The target is the CRISPR-associated endonuclease Cas2 from Halomonas.

Target sequence: MAVTGVNWLVCYDIRDSRRLRRVHRCCRHWGMPLQRSVFACALKAEDLGVMIEELRSLMDEGEDDVRLYPIEDLANAIIQGTTRLPLMVESLIRMQQQGIVDDDREPEG

Starting nanobody, numbered sequentially along the chain: QVQLVESGGGLVQAEGSLRLSCLVSGDISDGGASGWYRQAPGKQREFVARITFAGLIGYADSVRGRFTISKDNSKKTLYLQMGSLQPEDTAVYYCRLRSYGSYWGQGTQVTVSS

Predicted starting complex, target first:
Amino acid sequence: MAVTGVNWLVCYDIRDSRRLRRVHRCCRHWGMPLQRSVFACALKAEDLGVMIEELRSLMDEGEDDVRLYPIEDLANAIIQGTTRLPLMVESLIRMQQQGIVDDDREPEG
Amino acid sequence: QVQLVESGGGLVQAEGSLRLSCLVSGDISDGGASGWYRQAPGKQREFVARITFAGLIGYADSVRGRFTISKDNSKKTLYLQMGSLQPEDTAVYYCRLRSYGSYWGQGTQVTVSS
Repeated sequence: MAVTGVNWLVCYDIRDSRRLRRVHRCCRHWGMPLQRSVFACALKAEDLGVMIEELRSLMDEGEDDVRLYPIEDLANAIIQGTTRLPLMVESLIRMQQQGIVDDDREPEG
Repeated sequence: QVQLVESGGGLVQAEGSLRLSCLVSGDISDGGASGWYRQAPGKQREFVARITFAGLIGYADSVRGRFTISKDNSKKTLYLQMGSLQPEDTAVYYCRLRSYGSYWGQGTQVTVSS
């Protein structure tokens, strides 16, 4: 049984303010802000593909940078500084540590 | 919290048309990928159509050319215009909003008789 928690980090550096707003809004729909220009996403393969295609349509590949890093989880993340992780991201980390994830709907790819 | 309610299903003759609506209510910003899925008796739920925040549209091969997805952000409504319906399209149709996780409606029955 596939258990899907936070498994992707999506990072971007967008040179244009209009494109930046749209990329940010796109990422807000797919995942949770982890820090400036970095989003934590829990994505199954079909959704990942759709997100990649959408991000490509919003960016300028000649001057922008969008990177998606696969990760196992955030269970061992080290957080330093005054700002805590958003509450929802902390809840997803706790669920991953317990081996439980709520997203069980599976469309065909 | 977000709620999705499908409507527009019913009984229709083969080669007929139906328009499904999905009203999105609750405290929501612009949705991400929105789509329609369907489940026939004894089968797994399958993808039908999707429209993303950026406006990218995709269809399952079995409905391409016959179905059209659209949305009206002012009415918070997702539509599926289904044409040239065949008995094989008989299923419960669900709308989905992908916003970090997934929100699903309760479904609307579409039955296509020969």

All structures and effects described here come from computational prediction, and none has been measured in a binding experiment.

## Candidate 1: L56D

L56D, in CDR2, is computed to be strongly unfavorable. The leucine lies against helical target residues E53, E54 and S57, whereas with aspartate the nanobody cannot be placed reliably. Losing a hydrophobic side chain and adding negative charge beside the glutamates may both contribute.

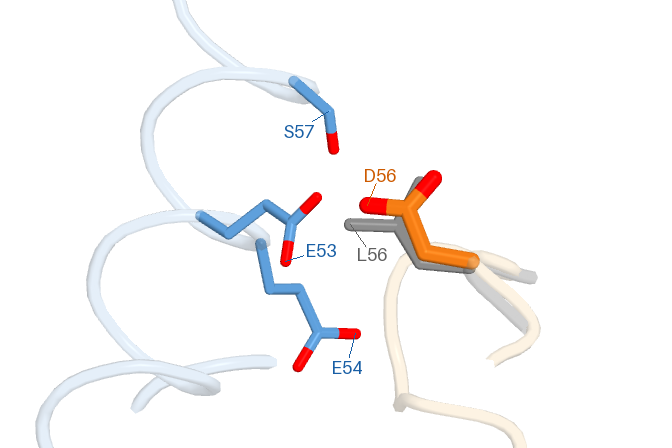
L56D laid onto the parent pose near target E53, E54 and S57, with the old side chain in gray, the new one in orange and target residues in blue. Each close-up shows one of several predicted models, with close polar atoms joined by dashes; the text counts only contacts that most of the models share.

## Candidate 2: Y100D

With Y100D in CDR3, the nanobody is predicted to bind much worse. The tyrosine contacts target G31, M32, A42 and L92, and its backbone hydrogen bonds to that of target H29. The mutant has no convincing binding mode, probably because a short, charged side chain suits this largely nonpolar patch poorly.

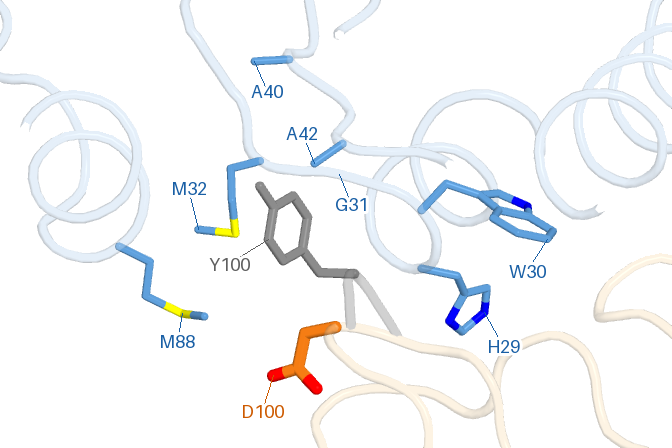
Y100D with target residues including H29, G31, M32 and A42.

## Candidate 3: S34M

S34M, in CDR1, leaves predicted binding about the same. Neither serine nor methionine touches the target consistently. Nanobody D30 loses its backbone hydrogen bond to target H29, and nanobody T52 its packing against target E54, at no evident cost. The parent sequence is retained.

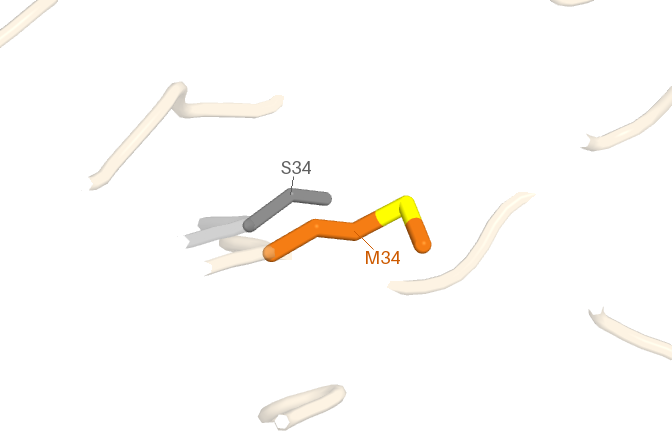
S34M, with no target residue close enough to be drawn.

## Candidate 4: R50K

The CDR2 mutation R50K gives a much poorer predicted binder. Arginine forms a salt bridge with target E46 and rests against target V50, but lysine yields no dependable pose despite keeping the charge. The site may need arginine's longer reach or its flat guanidinium group, which can donate several hydrogen bonds.

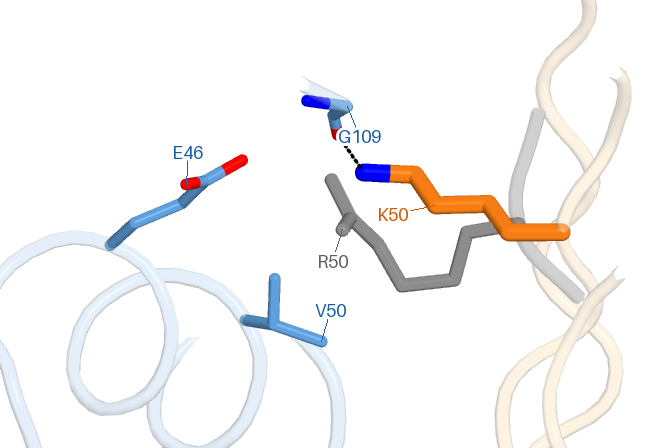
R50K with target E46, V50 and G109.

## Candidate 5: R50N

R50N is also computed to be highly unfavorable, and the placement of the nanobody is again uncertain. Short, neutral asparagine cannot replace the salt bridge to target E46 and is less able to reach target V50. Together with the lysine result, this suggests a need for arginine itself.

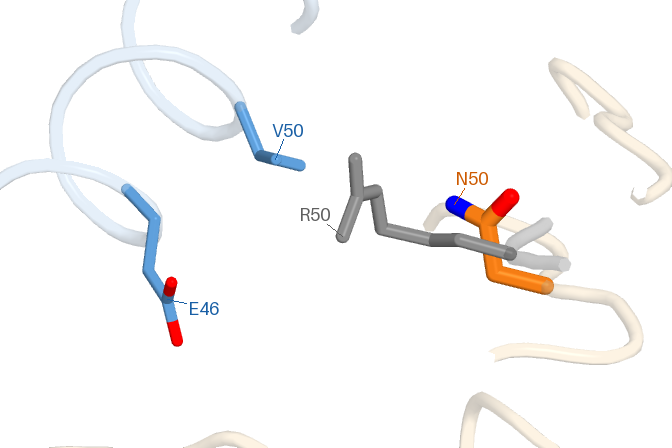
R50N with target E46 and V50.

## Candidate 6: A54I

A54I, in CDR2, is predicted to bind far worse. The alanine sits against target E54 and L58, with a backbone hydrogen bond to the glutamate. No reliable complex emerges with isoleucine, whose branched side chain is probably too bulky where the loop runs so close to the target helix.

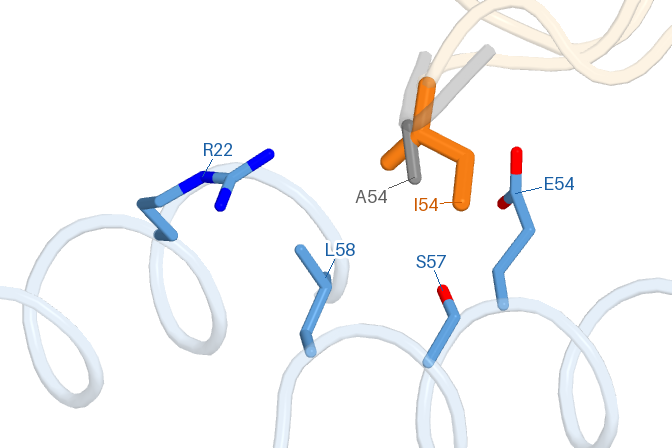
A54I with target R22, E54, S57 and L58.

## Candidate 7: G101N

G101N, in CDR3, is computed to be favorable. Neither residue makes a lasting target contact, but the neighboring nanobody Y100 now also reaches target V6. Replacing a flexible glycine may help settle the loop, although the contacts do not establish this. G101N is carried into the parent sequence.

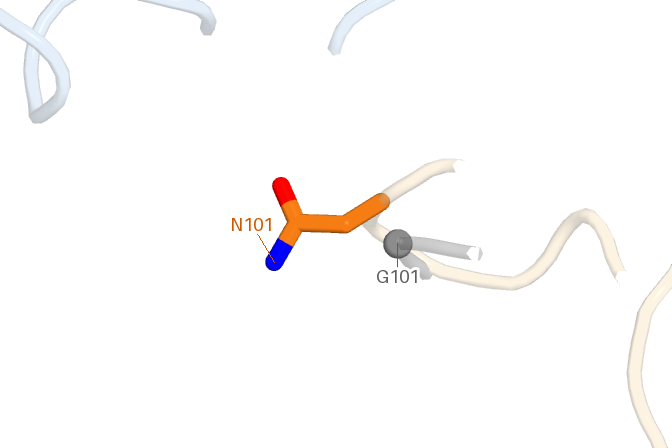
G101N, with no target residue near enough to be shown.

## Candidate 8: Y100S

Y100S is a poorer predicted binder than the new parent sequence. Tyrosine touches target V6, G31, M32 and A42; serine keeps only the G31 contact and makes a backbone hydrogen bond with target H29. That bond apparently cannot make up for the surface the aromatic ring covers.

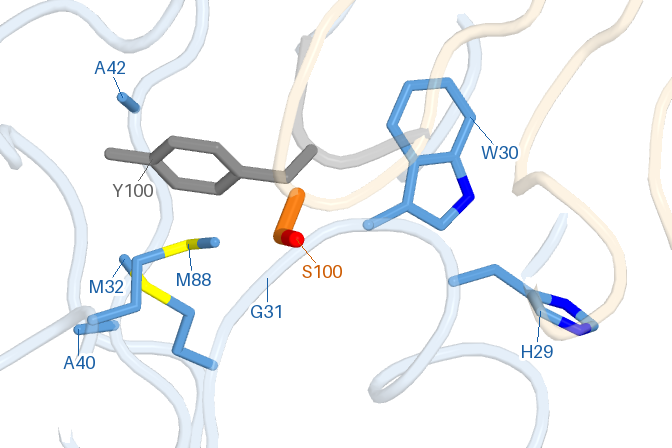
Y100S with target residues including H29, G31, M32 and A42.

## Candidate 9: L56A

For L56A, the computed effect is strongly unfavorable. Alanine lacks leucine's reach across target E53, E54 and S57, and no well-defined pose remains. Since alanine is neutral, charge repulsion is not needed to explain the aspartate result: both mutations point to the value of leucine's packing.

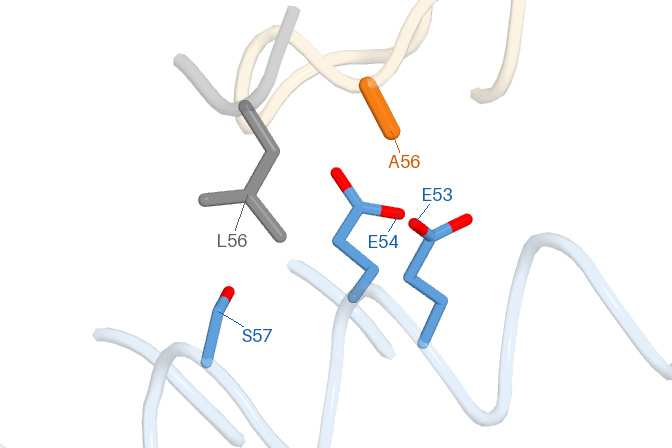
L56A with target E53, E54 and S57.

## Candidate 10: S102P

The CDR3 mutation S102P is predicted to bind much worse. Serine only grazes target D47, so lost contact hardly explains why the mutant cannot be placed with confidence. Proline restricts the backbone and removes an amide hydrogen, which may disturb the shape of the loop.

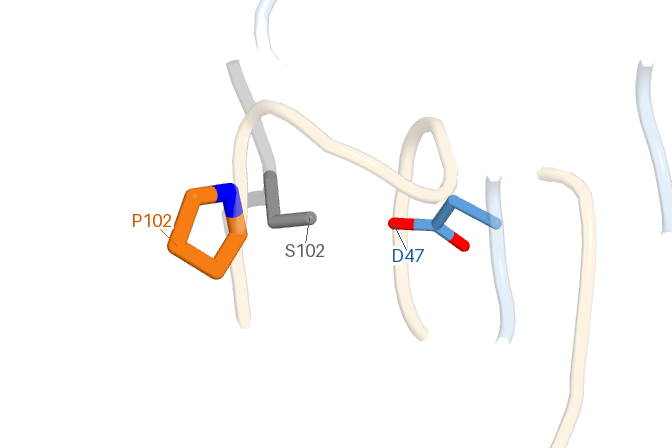
S102P laid onto the parent pose beside target D47.

## Candidate 11: S102Y

S102Y is computed to be unfavorable. Going beyond serine's marginal contact, tyrosine hydrogen bonds to target D47 and leans on target K44, but the pose shifts. Nanobody R98 gains a hydrogen bond to the backbone of target W30, while nanobody Y100 loses target V6 and A42, and nanobody L56 loses target S57. Accommodating the ring seems to cost more than it brings.

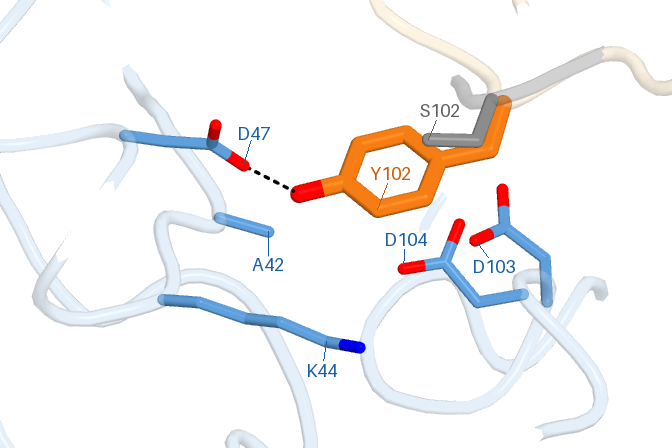
S102Y, with the old binder laid onto the new pose, near target residues including K44, D47 and D104.

## Candidate 12: R98G

R98G, in CDR3, makes a far poorer predicted binder. The arginine lies against target W30, hydrogen bonds to the backbone of target A42 and forms a salt bridge with target D47. Glycine offers no side chain for these roles and may also loosen the loop. The resulting pose is unreliable.

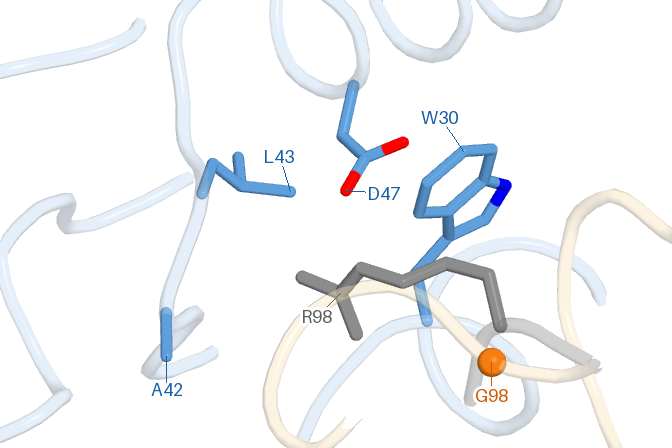
R98G laid onto the parent pose with target W30, A42, L43 and D47.

## Candidate 13: F53W

With F53W in CDR2, the nanobody is predicted to bind better. Tryptophan preserves phenylalanine's packing against target R25, C26 and H29 and the backbone hydrogen bond to target E54. It adds a hydrogen bond to target H29, although nanobody A54 loses contact with target L58. A larger ring with a polar NH plausibly suits this partly polar helical surface. F53W joins G101N in the parent sequence.

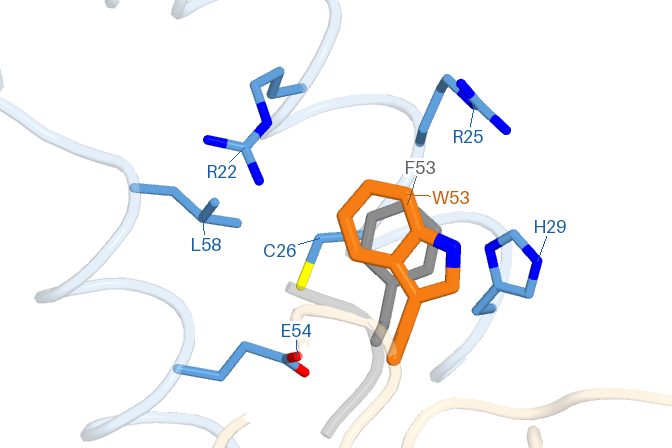
F53W with target R22, R25, C26, H29, E54 and L58.

## Candidate 14: G55H

G55H, in CDR2, is computed to be roughly neutral. Glycine and histidine alike only brush target E54, suggesting that the added side chain finds room but no useful partner. The mutation is not carried forward.

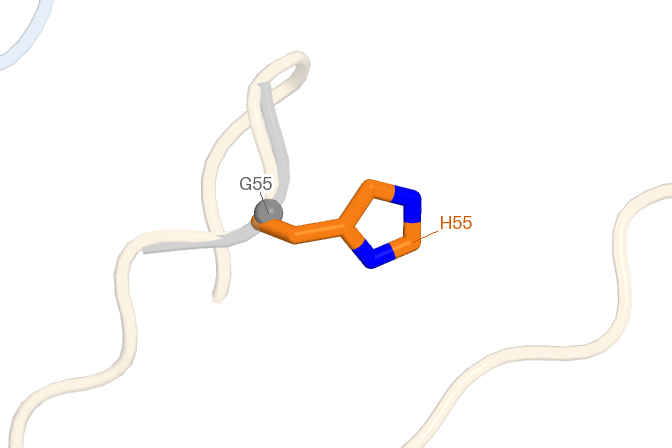
G55H, with no target residue within drawing distance.

## Candidate 15: R98A

R98A is predicted to bind worse. Alanine still touches target W30, but the salt bridge to target D47 and the hydrogen bond to the A42 backbone are gone. Nanobody S99 gains a hydrogen bond to the backbone of target H29, while nanobody R96 comes near the like-charged target K44. As with glycine, losing arginine's polar interactions is a likely cause.

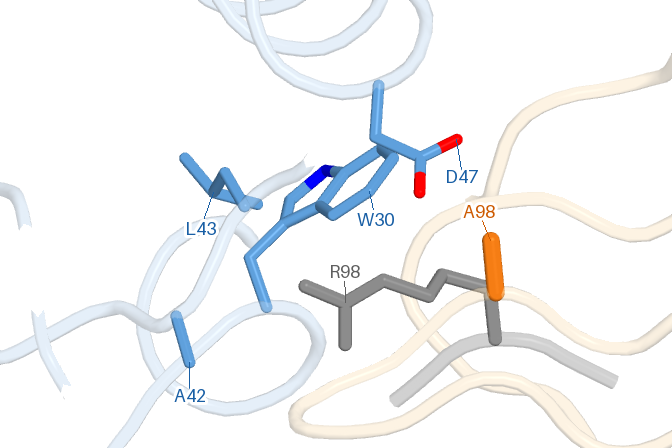
R98A with target W30, A42, L43 and D47.

## Candidate 16: Y100S

Y100S, now in the parent sequence carrying F53W, is again computed to be unfavorable. Tyrosine covers target G31, M32, C41, A42 and L92, whereas serine merely skims target H29 and W30. Nanobody W53 gains contact with target E54, but this apparently does not offset uncovering the nonpolar patch.

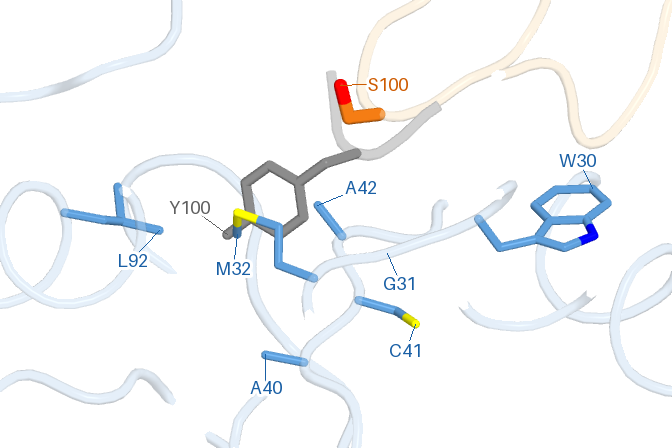
Y100S with target residues including G31, M32, C41, A42 and L92.

## Candidate 17: S102L

S102L is a better predicted binder. In this parent sequence serine hydrogen bonds to target D104, while leucine makes only glancing contact with target D104 and E106. Nanobody R98 gains contact with target L43, and nanobody Y100 a backbone hydrogen bond with target W30. Hydrogen bonds from nanobody Y37 to target E46 and from nanobody W53 to target H29 are lost.

The benefit may be indirect, with leucine helping to seat CDR3 without proline's backbone constraint or the pose shift seen with tyrosine. S102L is added to the parent sequence.

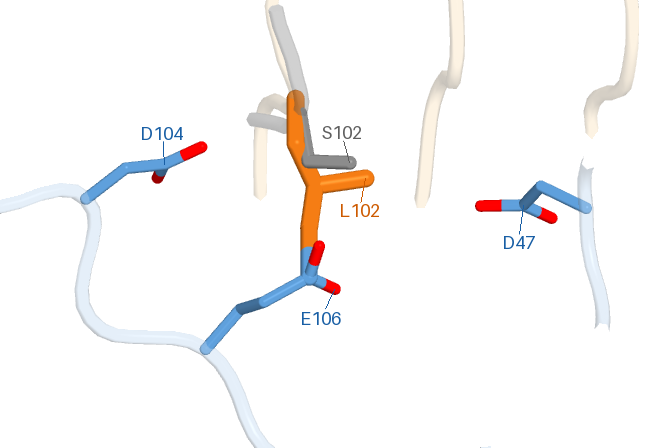
S102L with target D47, D104 and E106.

## Candidate 18: S99I

The CDR3 mutation S99I is predicted to bind worse. Serine lightly touches target H29 and W30, while isoleucine presses against H29. The nanobody gains a salt bridge from its D30 to target R25, contact from its W53 to target L58, and a backbone hydrogen bond from its Y100 to target H29. However, its G32 loses a backbone hydrogen bond to target H29, its R98 loses target L43, and its Y100 loses target V6. The added bulk may unseat the loops, though these mixed changes give no clear explanation.

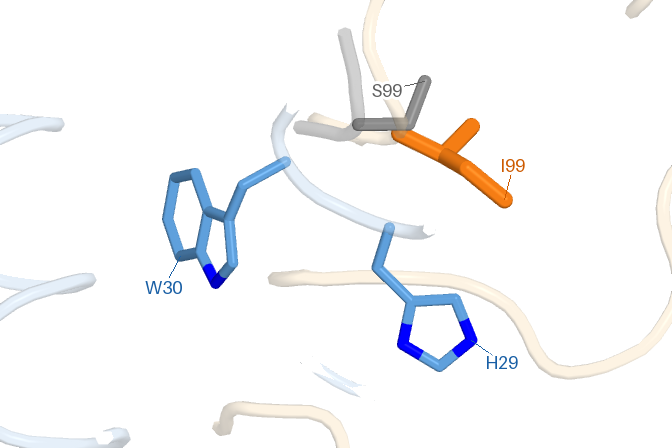
S99I with target H29 and W30.

## Candidate 19: W53N

W53N is computed to be unfavorable. Tryptophan spans target R22, R25, C26, H29 and E54, while asparagine touches only H29 and hydrogen bonds to it. Nanobody Y37 regains its hydrogen bond to target E46. Broad aromatic coverage therefore seems to matter more at position 53 than a hydrogen bond to the histidine.

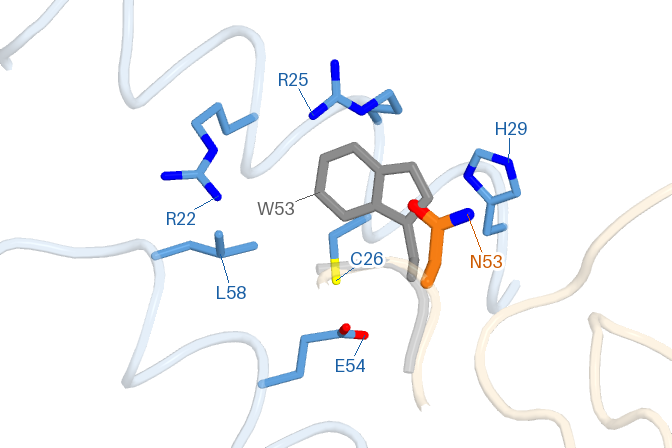
W53N with target R22, R25, C26, H29, E54 and L58.

## The final design and what the target favors

The best design is candidate 17, F53W+G101N+S102L. It is predicted to bind far better than the starting nanobody, with a confidently modelled interface.

Final sequence: QVQLVESGGGLVQAEGSLRLSCLVSGDISDGGASGWYRQAPGKQREFVARITWAGLIGYADSVRGRFTISKDNSKKTLYLQMGSLQPEDTAVYYCRLRSYNLYWGQGTQVTVSS

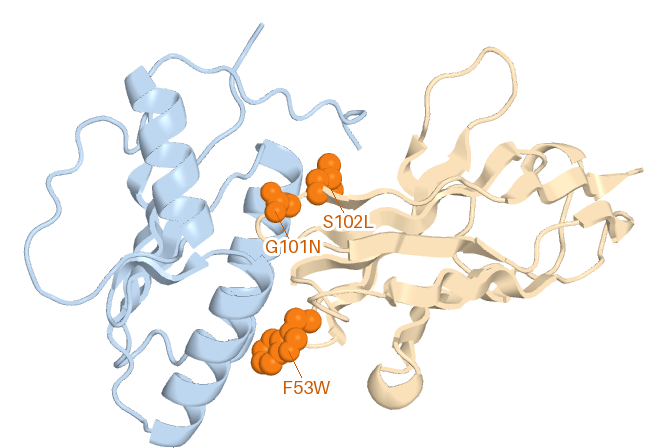
The final complex, with the target in pale blue, the nanobody in pale orange and the side chains that differ from the start as orange spheres.

The predictions favor two large aromatic anchors on the nanobody. W53 covers the helical surface around target R22, R25, C26 and H29, and Y100 covers a mostly nonpolar patch that includes target V6, M32, A42, M88 and L92. They also favor arginine at nanobody positions 50 and 98, paired with target E46 and D47 respectively. Nanobody R96 also forms a salt bridge with target D47, but was not varied.

Along the target helix bearing E53 and E54, the preferred nanobody residues are a small alanine at 54 and a hydrophobic leucine at 56. In CDR3, serine at 99, asparagine at 101 and leucine at 102 are favored despite little direct contact, perhaps because they position the anchors.

On the nanobody, the predictions argue against small polar or acidic replacements for the aromatics, replacing either tested arginine (even with lysine at 50), shortening L56, branched bulk at 54 or 99, and proline or tyrosine at 102. A new contact at the mutated position is not enough for better predicted binding if the established anchors lose theirs.